A tryptophan offers its broad indole ring from one strand of AQN-3, a carbohydrate-binding protein from the pig. Around it lie tyrosines, aliphatic side chains and polar amides, making up the site for the nanobody variants compared here. Every structure and outcome below comes from computation, and none has been measured in a lab.

Target sequence: AQNKGSDDCGGFLKNYSGWISYYKALTTNCVWTIEMKPGHKIILQILPLNLTCGKEYLEVRDQRAGPDNFLKVCGGTGFVYQSSHNVATVKYSRDSHHPASSFNVYFYGIPQGAKA

Starting nanobody: EVQLLESGGGEVQPGGSLRLSCAASGFTLGSSIDSWYRQAPGKQREWVSTIILSGDTAYAESVKGRFTISRDNAKNTLYLQMSSLRAEDTAVYYCARLEVEGSGVVRRLKPVWGQGTLVTVKP

Backbone model:
């Protein structure tokens, strides 16, 4: 779902699909937890982004993946992340004095074993 | 091989409206993430709006309520209806398709950019 409030930072998302769109923040760390029904996995589409490397980053993590099985980015043409199970997190972090940049992530569920 | 051609830009008074079009060739609309971006002089290219395969849409905060993205699959064309235009909307507007490349847990989105169409909103 499209975020409506200008100061929403993080949350618990259970929709089968939706958006994480961040464009204004008072808080330096925001975590969104996405949970699908058991038997599903999550596809996250991170649109092109231009965060300030060293000052801001976006992290996508699969709760069941190993410690090296995550995406941490500050820029690029965009990425698709596929979780192994039905829960994933998206984290935005910035230095406390750095102004927030915007980013956009679309997520949706697919059944286990399906190809994205 | 994939090509995108924007049209519909022009000069408009504040409060006016324009409809941008983006004709696609080389593949069919609805198989990708279709977006509009804009770039004002001296600024970085910024996201405006996106429509995904399901038809769900998202908008930058600065254009919500004023711009509407839509897609006509029969005409293979992406649209941006702009209304209540302001001087700060002046920019070159680009359409883009984001194609998924690769396989595995992390894959890359590859943008295909159009040529751009200039929208000028008079001061």
């Amino acid at each position: 779902a499209q975020n409506k409030g200008s100061d929403d930072c993080g949350g618990f998302l259970k929709n089968y699909s939706g958006w994480i769109s961040y464009y204004k923040a008072l808080t330096t760390n925001c975590v969104w937890t996405i949970e699908m029904k058991p038997g599903h996995k999550i596809i996250l589409q991170i649109l092109p982004l231009n965060l300030t490397c060293g000052k801001e980053y976006l992290e996508v993590r699969d709760q069941r993946a190993g410690p090296d099985n995550f995406l941490k980015v500050c820029g690029g043409t965009g990425f698709v992340y596929q979780s192994s199970h039905n829960v994933a997190t998206v984290k935005y972090s910035r230095d406390s004095h750095h102004p927030a940049s915007s980013f956009n992530v679309y997520f949706y569920g697919i059944p286990q074993g399906a190809k994205a | 091989e994939v090509q995108l051609l924007e049209s519909g830009g022009g000069e408009v008074q504040p409060g006016g409206s324009l409809r941008l079009s983006c004709a696609a060739s080389g593949f069919t609309l609805g198989s990708s993430i279709d977006s509009w971006y804009r770039q004002a002089p001296g600024k970085q290219r910024e996201w405006v709006s996106t429509i995904i395969l399901s038809g769900d849409t998202a908008y930058a905060e600065s254009v919500k309520g004023r711009f509407t993205i839509s897609r006509d699959n029969a005409k293979n064309t992406l649209y941006l209806q702009m209304s209540s235009l302001r001087a700060e909307d002046t920019a070159v507007y680009y359409c883009a398709r984001l194609e998924v490349e690769g396989s595995g847990v992390v894959r890359r989105l590859k943008p295909v950019w159009g040529q751009g169409t200039l929208v000028t909103v008079k001061p």

Residues are numbered sequentially along each chain, with no antibody scheme. In the starting design, our first lead, CDR2 rests on that tryptophan, target Trp19, while CDR3 pairs backbone to backbone with target Gly78, Val80 and Gln82.

## Candidate 1: I33L

Binder Ile33, in CDR1, touches target Gln45 and Leu47. Swapping it for leucine leaves the predicted stability of the complex about the same, and the current lead stays. Leu33 keeps only the Gln45 contact, suggesting some latitude in side-chain shape here.

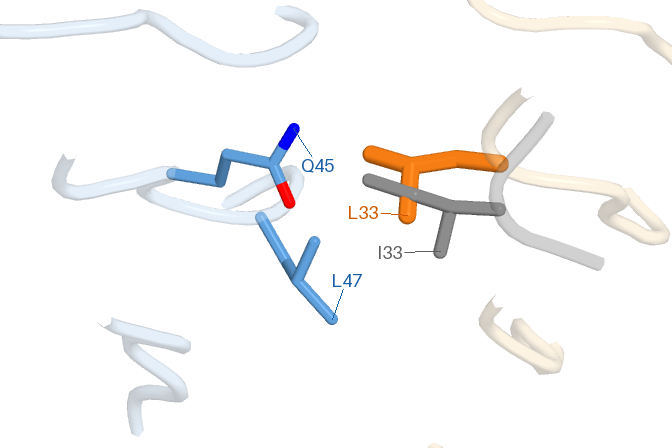
I33L beside target Gln45 and Leu47, with the old side chain in gray, the new one in orange and target residues in blue. Throughout, dashed lines are the polar contacts of just the one model drawn; only those that persist from model to model count as bonds in the text.

## Candidate 2: R107A

In CDR3, Arg107 lies against target Val80, pairs with its backbone and hydrogen-bonds to the backbone of target Ala116. The alanine variant is predicted to perform slightly worse than the current lead. Only the backbone pairing survives, so the long side chain may contribute a little.

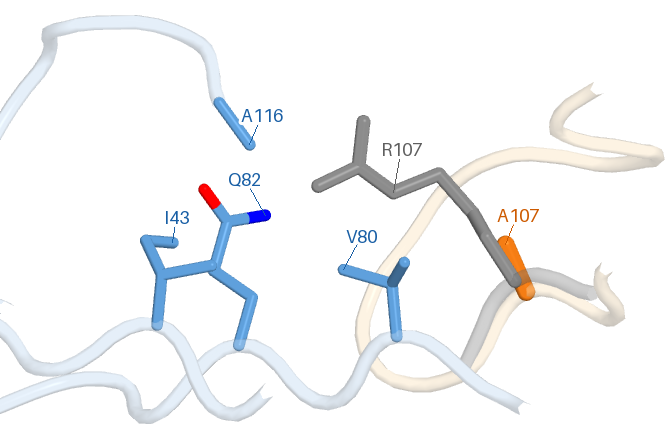
R107A with target Ile43, Val80, Gln82 and Ala116.

## Candidate 3: V105L

Val105, also in CDR3, leans on target Tyr81 and pairs with the backbone of target Gln82. V105L is modelled as affinity-neutral and is not kept. Leucine preserves the pairing but shifts its packing from Tyr81 to Gln82, apparently an even trade.

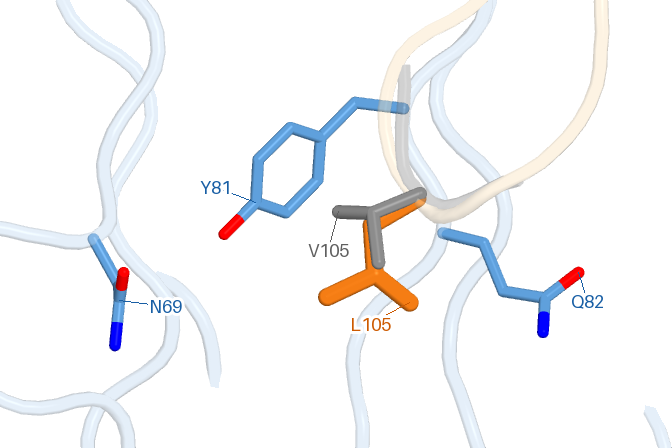
V105L with target Asn69, Tyr81 and Gln82.

## Candidate 4: V105Y

The same valine, next to target Tyr81, now becomes tyrosine. Predicted affinity rises, and this becomes the current lead. Tyr105 retains valine's contacts and also reaches target Asn69. Its ring plausibly helps by spanning aromatic and polar neighbors, though contacts shift around CDR2 as well.

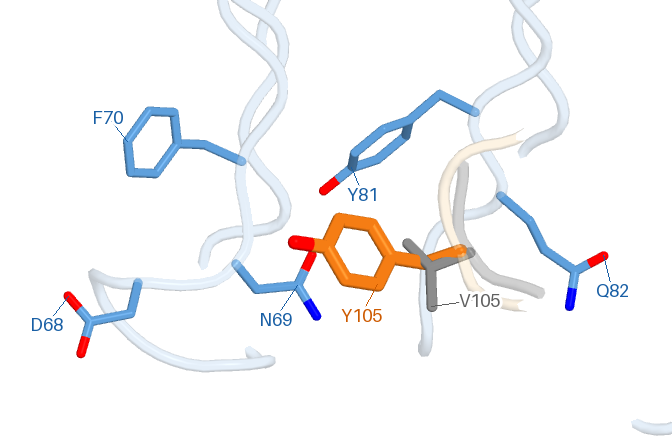
V105Y with target Asp68, Asn69, Phe70, Tyr81 and Gln82.

## Candidate 5: R107A alongside Tyr105

In this lead, binder Arg107 holds the target through its backbone bond to Val80. Trimming it to alanine destabilizes the modelled complex. That bond persists, but binder Arg108 leaves target Phe79 and binder Asp56 loses its hydrogen bond to target Trp19, so the cost may be indirect.

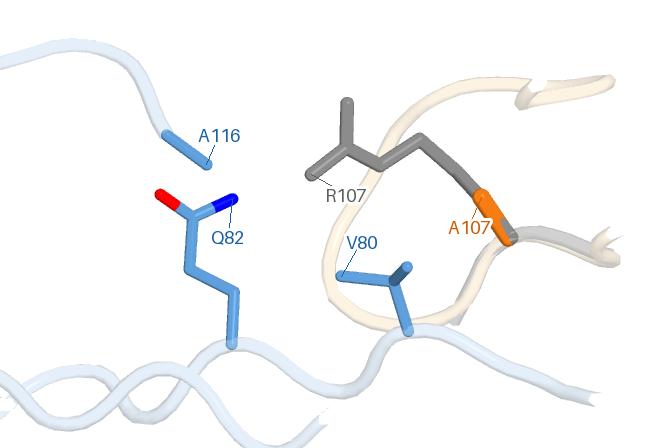
R107A with target Val80, Gln82 and Ala116.

## Candidate 6: A58N, Y105V, R107Y, L109F

Ala58 in CDR2 touches target Trp19 and Asn104. In CDR3, Tyr105 covers target Asn69 and Tyr81, Arg107 pairs with target Val80, and Leu109 nestles against target Gly78, Phe79 and Val80. With all four mutated, the variant is predicted to perform far worse than the current lead.

Binder Asn58 adds hydrogen bonds to target Ser21 and Asn104, and the new rings at 107 and 109 reach target Gln82 and Gln45, respectively. However, binder Val105 gives up target Asn69, and binder Asp56 leaves target Trp19. The rings may fit awkwardly, but no mutation can be blamed alone.

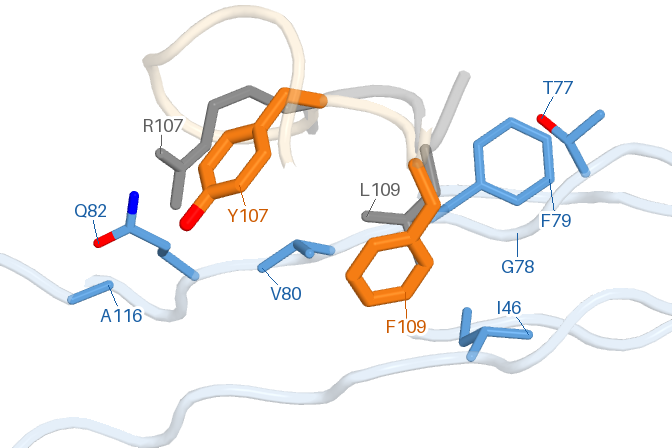
L109F and R107Y with target residues including Gly78, Phe79, Val80 and Gln82.

## Candidate 7: I52W, S54W, T57L, K110Y

In CDR2, Ile52 contacts target Trp19 and Tyr106, while Ser54 grazes that tyrosine and Thr57 the tryptophan. Lys110 in CDR3 just brushes target Thr77. Together, the mutations sharply reduce predicted affinity.

Binder Trp52 extends to target Gln45 and Leu47, while the other new side chains remain marginal. Binder Thr50 loses target Leu47, and binder Asp56 its bond to target Trp19. Crowding in CDR2 is one possible explanation.

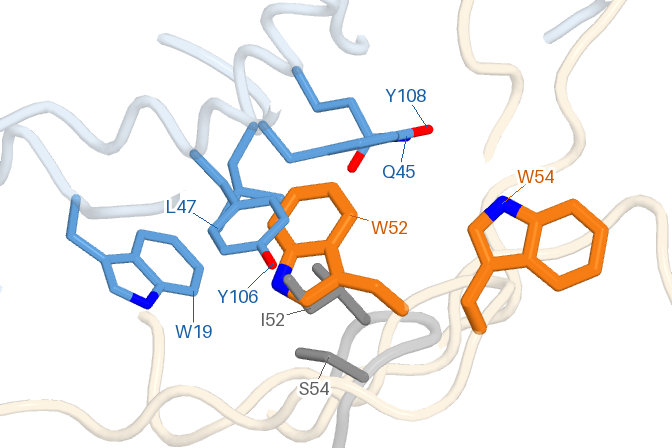
I52W and S54W with target Trp19, Gln45, Leu47, Tyr106 and Tyr108.

## Candidate 8: Y105T

Threonine replaces binder Tyr105, which spans target Asn69 and Tyr81. Computed affinity falls. Thr105 keeps Tyr81 and the backbone pairing but misses Asn69, and its short, partly polar side chain probably makes a poorer packing partner.

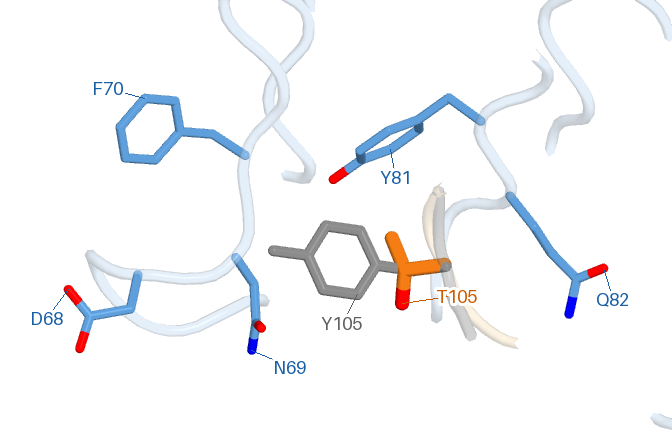
Y105T with target Asp68, Asn69, Phe70, Tyr81 and Gln82.

## Candidate 9: I33L, I52V, D56G, R107A

On the binder, Ile33 now only skims target Gln45, Ile52 touches target Trp19 and Tyr106, Asp56 packs against and hydrogen-bonds to that tryptophan, and Arg107 pairs with target Val80. The combination slightly stabilizes the predicted complex, and all four mutations enter the current lead.

Leu33 settles against target Gln45, Val52 and Ala107 preserve their predecessors' contacts, and Gly56 largely releases the tryptophan. Binder Ser54 gains a hydrogen bond to target Tyr106, and binder Tyr105 reaches target Phe70. A slimmer CDR2 may seat more easily. Since R107A is unfavorable alone, its companions probably compensate for it.

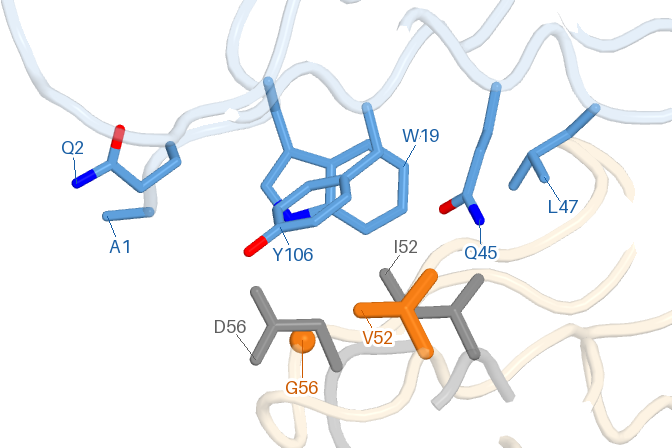
I52V and D56G with target residues including Trp19, Gln45, Leu47 and Tyr106.

## Candidate 10: S54P

Binder Ser54 hydrogen-bonds to target Tyr106. The proline variant is predicted to perform on par with the current lead, which stays. Proline has no hydroxyl but rests against the same tyrosine, so packing seems able to replace the polar contact.

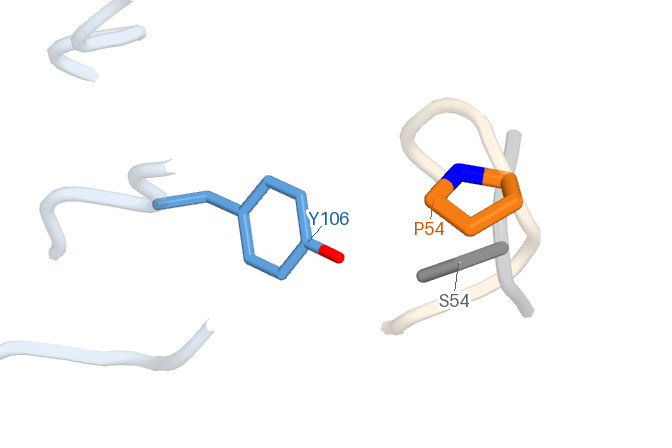
S54P with target Tyr106.

## Candidate 11: Y105V

Binder Tyr105 now touches target Asn69, Phe70 and Tyr81 and hydrogen-bonds to the backbone of target Asp68. Returning to valine is affinity-neutral in the prediction, and tyrosine stays.

Val105 retains just Tyr81 and the backbone pairing with target Gln82. Binder Val106 regains Tyr81 too, which may help compensate. Tyrosine's advantage appears to depend on the rest of the binder.

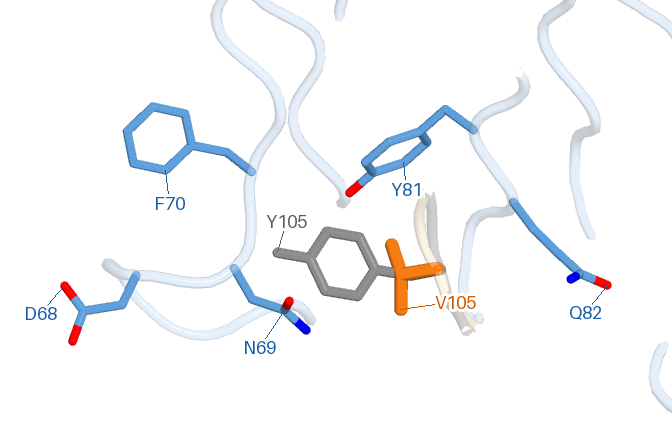
Y105V with target Asp68, Asn69, Phe70, Tyr81 and Gln82.

## Candidate 12: T57F

Binder Thr57 makes only glancing contact with target Trp19. With phenylalanine there, predicted affinity is neither gained nor lost, and the mutation is dropped. Phe57 meets target Ala1, Gln2 and Asn3, but chain ends are often mobile, so holding this one may earn little.

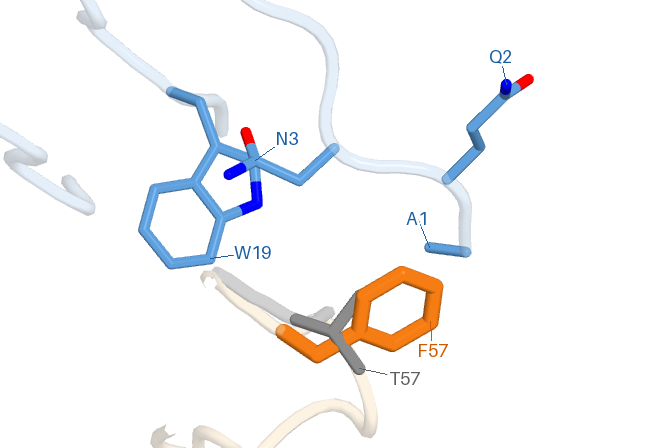
T57F with target Ala1, Gln2, Asn3 and Trp19.

## Candidate 13: Y105V, A107G, R108K, L109F

All four positions lie in CDR3. Tyr105 covers the patch around target Asn69, Ala107 pairs with target Val80, Arg108 touches target Phe79, and Leu109 lies along target Gly78 to Val80. The set destabilizes the modelled complex.

The backbone bonds remain and Lys108 keeps arginine's contact, but Val105 covers less surface and Phe109 trades target Val80 for Gln45. Glycine's flexibility or phenylalanine's shape could be responsible, though neither is tested alone.

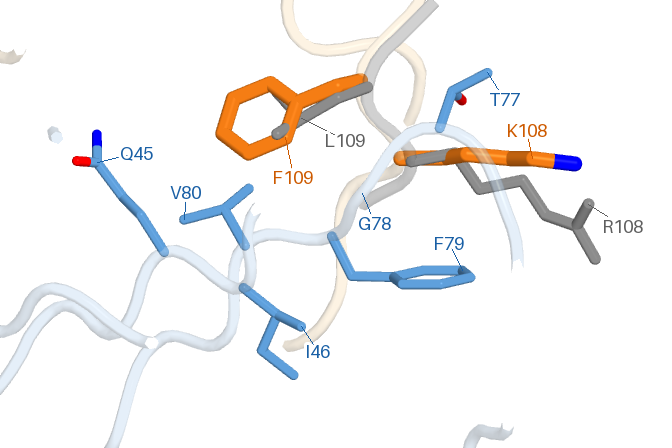
L109F and R108K with target residues including Gln45, Gly78, Phe79 and Val80.

## Candidate 14: Y105L

Leucine replaces binder Tyr105 against target Asp68, Asn69, Phe70 and Tyr81. The variant is predicted to perform worse than the current lead. Of those partners, Leu105 keeps only Asn69. Missing Tyr81 may separate it from valine here, although the same loss is tolerated in the starting design.

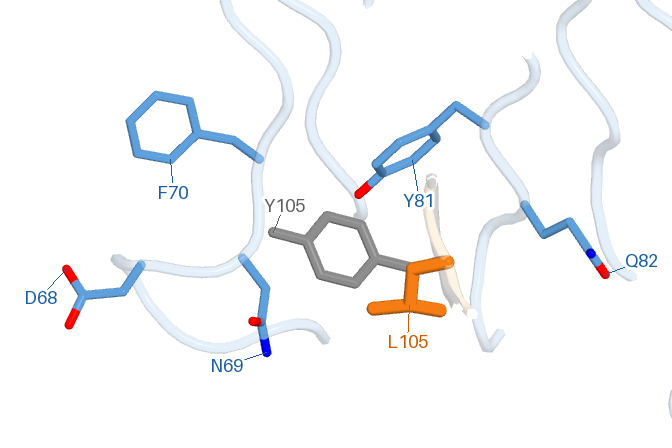
Y105L with target Asp68, Asn69, Phe70, Tyr81 and Gln82.

## Candidate 15: G56I

Binder Gly56 hardly reaches target Trp19. G56I is computed to be affinity-neutral, so glycine stays. Ile56 finds target Tyr106 while binder Val52 loses target Trp19, and the changes may simply cancel.

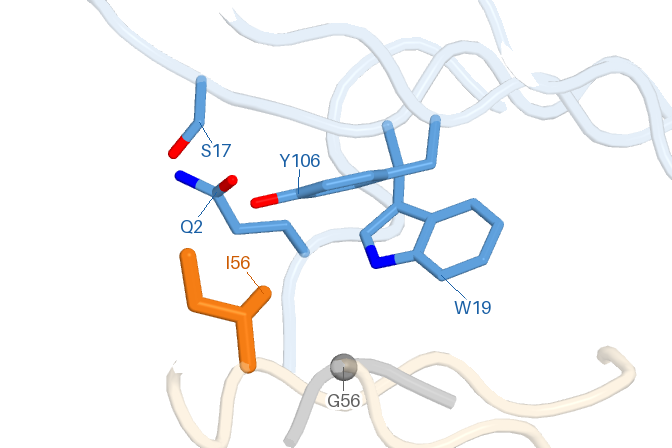
G56I with target Gln2, Ser17, Trp19 and Tyr106.

## Candidate 16: L53V

Leu53 in CDR2 has no consistent contact with the target. Shortening it to valine brings a slight gain in predicted affinity, making this the current lead. Val53 has no steady partner either. Binder Val106 recovers target Tyr81, but the contacts do not clearly explain the gain.

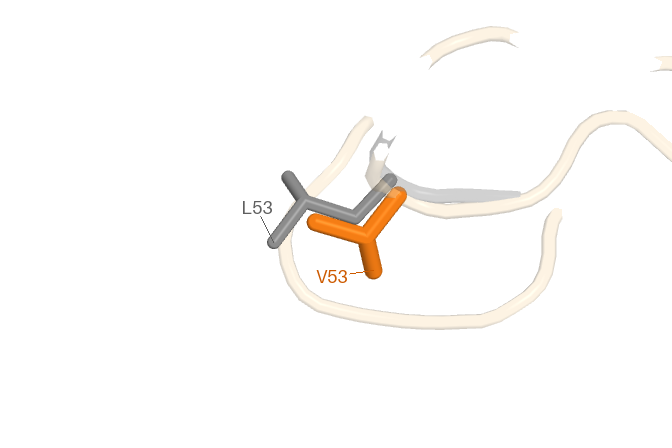
L53V, with no target residue near enough to draw.

## Candidate 17: L98W, V106Y, R108T, P111S

Across CDR3, Leu98 touches target Pro48, Val106 meets target Leu71 and Tyr81, Arg108 skims target Thr77 to Phe79, and Pro111 rests on target Thr77. These mutations are predicted to destabilize the complex severely.

The binder can no longer be placed reliably, so new contacts cannot be read. Large rings at aliphatic positions, combined with the loss of a rigid proline, might disrupt the loop's fit.

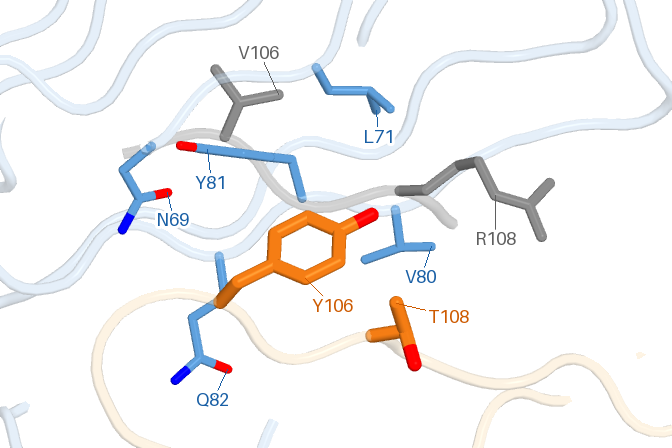
V106Y and R108T, with the old binder laid onto the new pose, near target Asn69, Leu71, Val80, Tyr81 and Gln82.

## Candidate 18: G56L, T57S, Y105S, L109Y

Binder Gly56 and Thr57 sit at the fringe of target Trp19. In CDR3, Tyr105 covers target Asn69, Phe70 and Tyr81, and Leu109 lines target Gly78 to Val80. The variant fares worse than the current lead in the prediction and is set aside.

Leu56 packs against the tryptophan, and hydrogen bonds form from Ser57's backbone to target Lys4, from Ser105 to target Asn69 and from Tyr109 to target Gln45. Yet Ser105 loses its aromatic partners, and binder Leu33 leaves Gln45. The polar gains may not repay the lost packing.

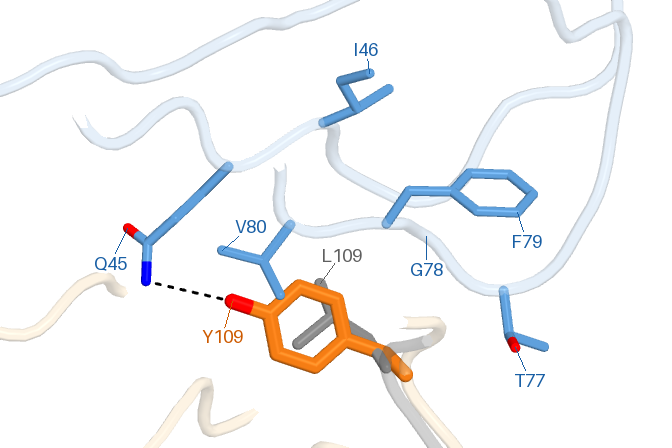
L109Y with target residues including Gln45, Gly78, Phe79 and Val80.

## The best design and what AQN-3 wants

Candidate 16 ranks highest, carrying I33L, I52V, L53V, D56G, V105Y and R107A. It is predicted to bind far better than the start, and its interface is modelled with confidence.

Final nanobody: EVQLLESGGGEVQPGGSLRLSCAASGFTLGSSLDSWYRQAPGKQREWVSTIVVSGGTAYAESVKGRFTISRDNAKNTLYLQMSSLRAEDTAVYYCARLEVEGSGYVARLKPVWGQGTLVTVKP

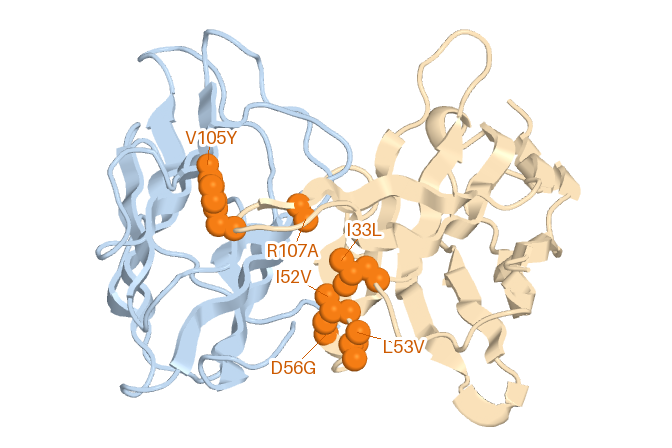
The whole final complex, with the target in pale blue, the binder in pale orange and side chains that differ from the start as orange spheres.

The predictions favor a CDR3 that pairs with the backbone of target Gly78, Val80 and Gln82, supported by nonpolar side chains. These are Leu98 on target Pro48, Val106 on target Leu71 and Tyr81, Leu109 along target Gly78 to Val80, and Pro111 on target Thr77. At binder position 105, tyrosine is the most dependable choice, bridging target Tyr81 and the loop around Asn69. Valine matches it in one background, while threonine and leucine fall short. At binder position 107, arginine beats alanine in direct comparisons, even though the best design carries alanine.

Around target Trp19 and Tyr106, the predictions favor a compact CDR2, with Val52 and Ala58 supplying packing and either serine or proline at 54. Valine has a slight edge over leucine at binder position 53, and leucine or isoleucine serves at 33, near target Gln45. Enlarging binder residue 56 or 57 alone brings no computed benefit.

What the predictions discourage is loading this interface with large rings. Every candidate with an aromatic at binder position 52, 54, 98, 106, 107 or 109 ranks lower, although each also carries other mutations. Extra contacts alone are a poor guide, so preserve the backbone pairing and the close aliphatic packing first.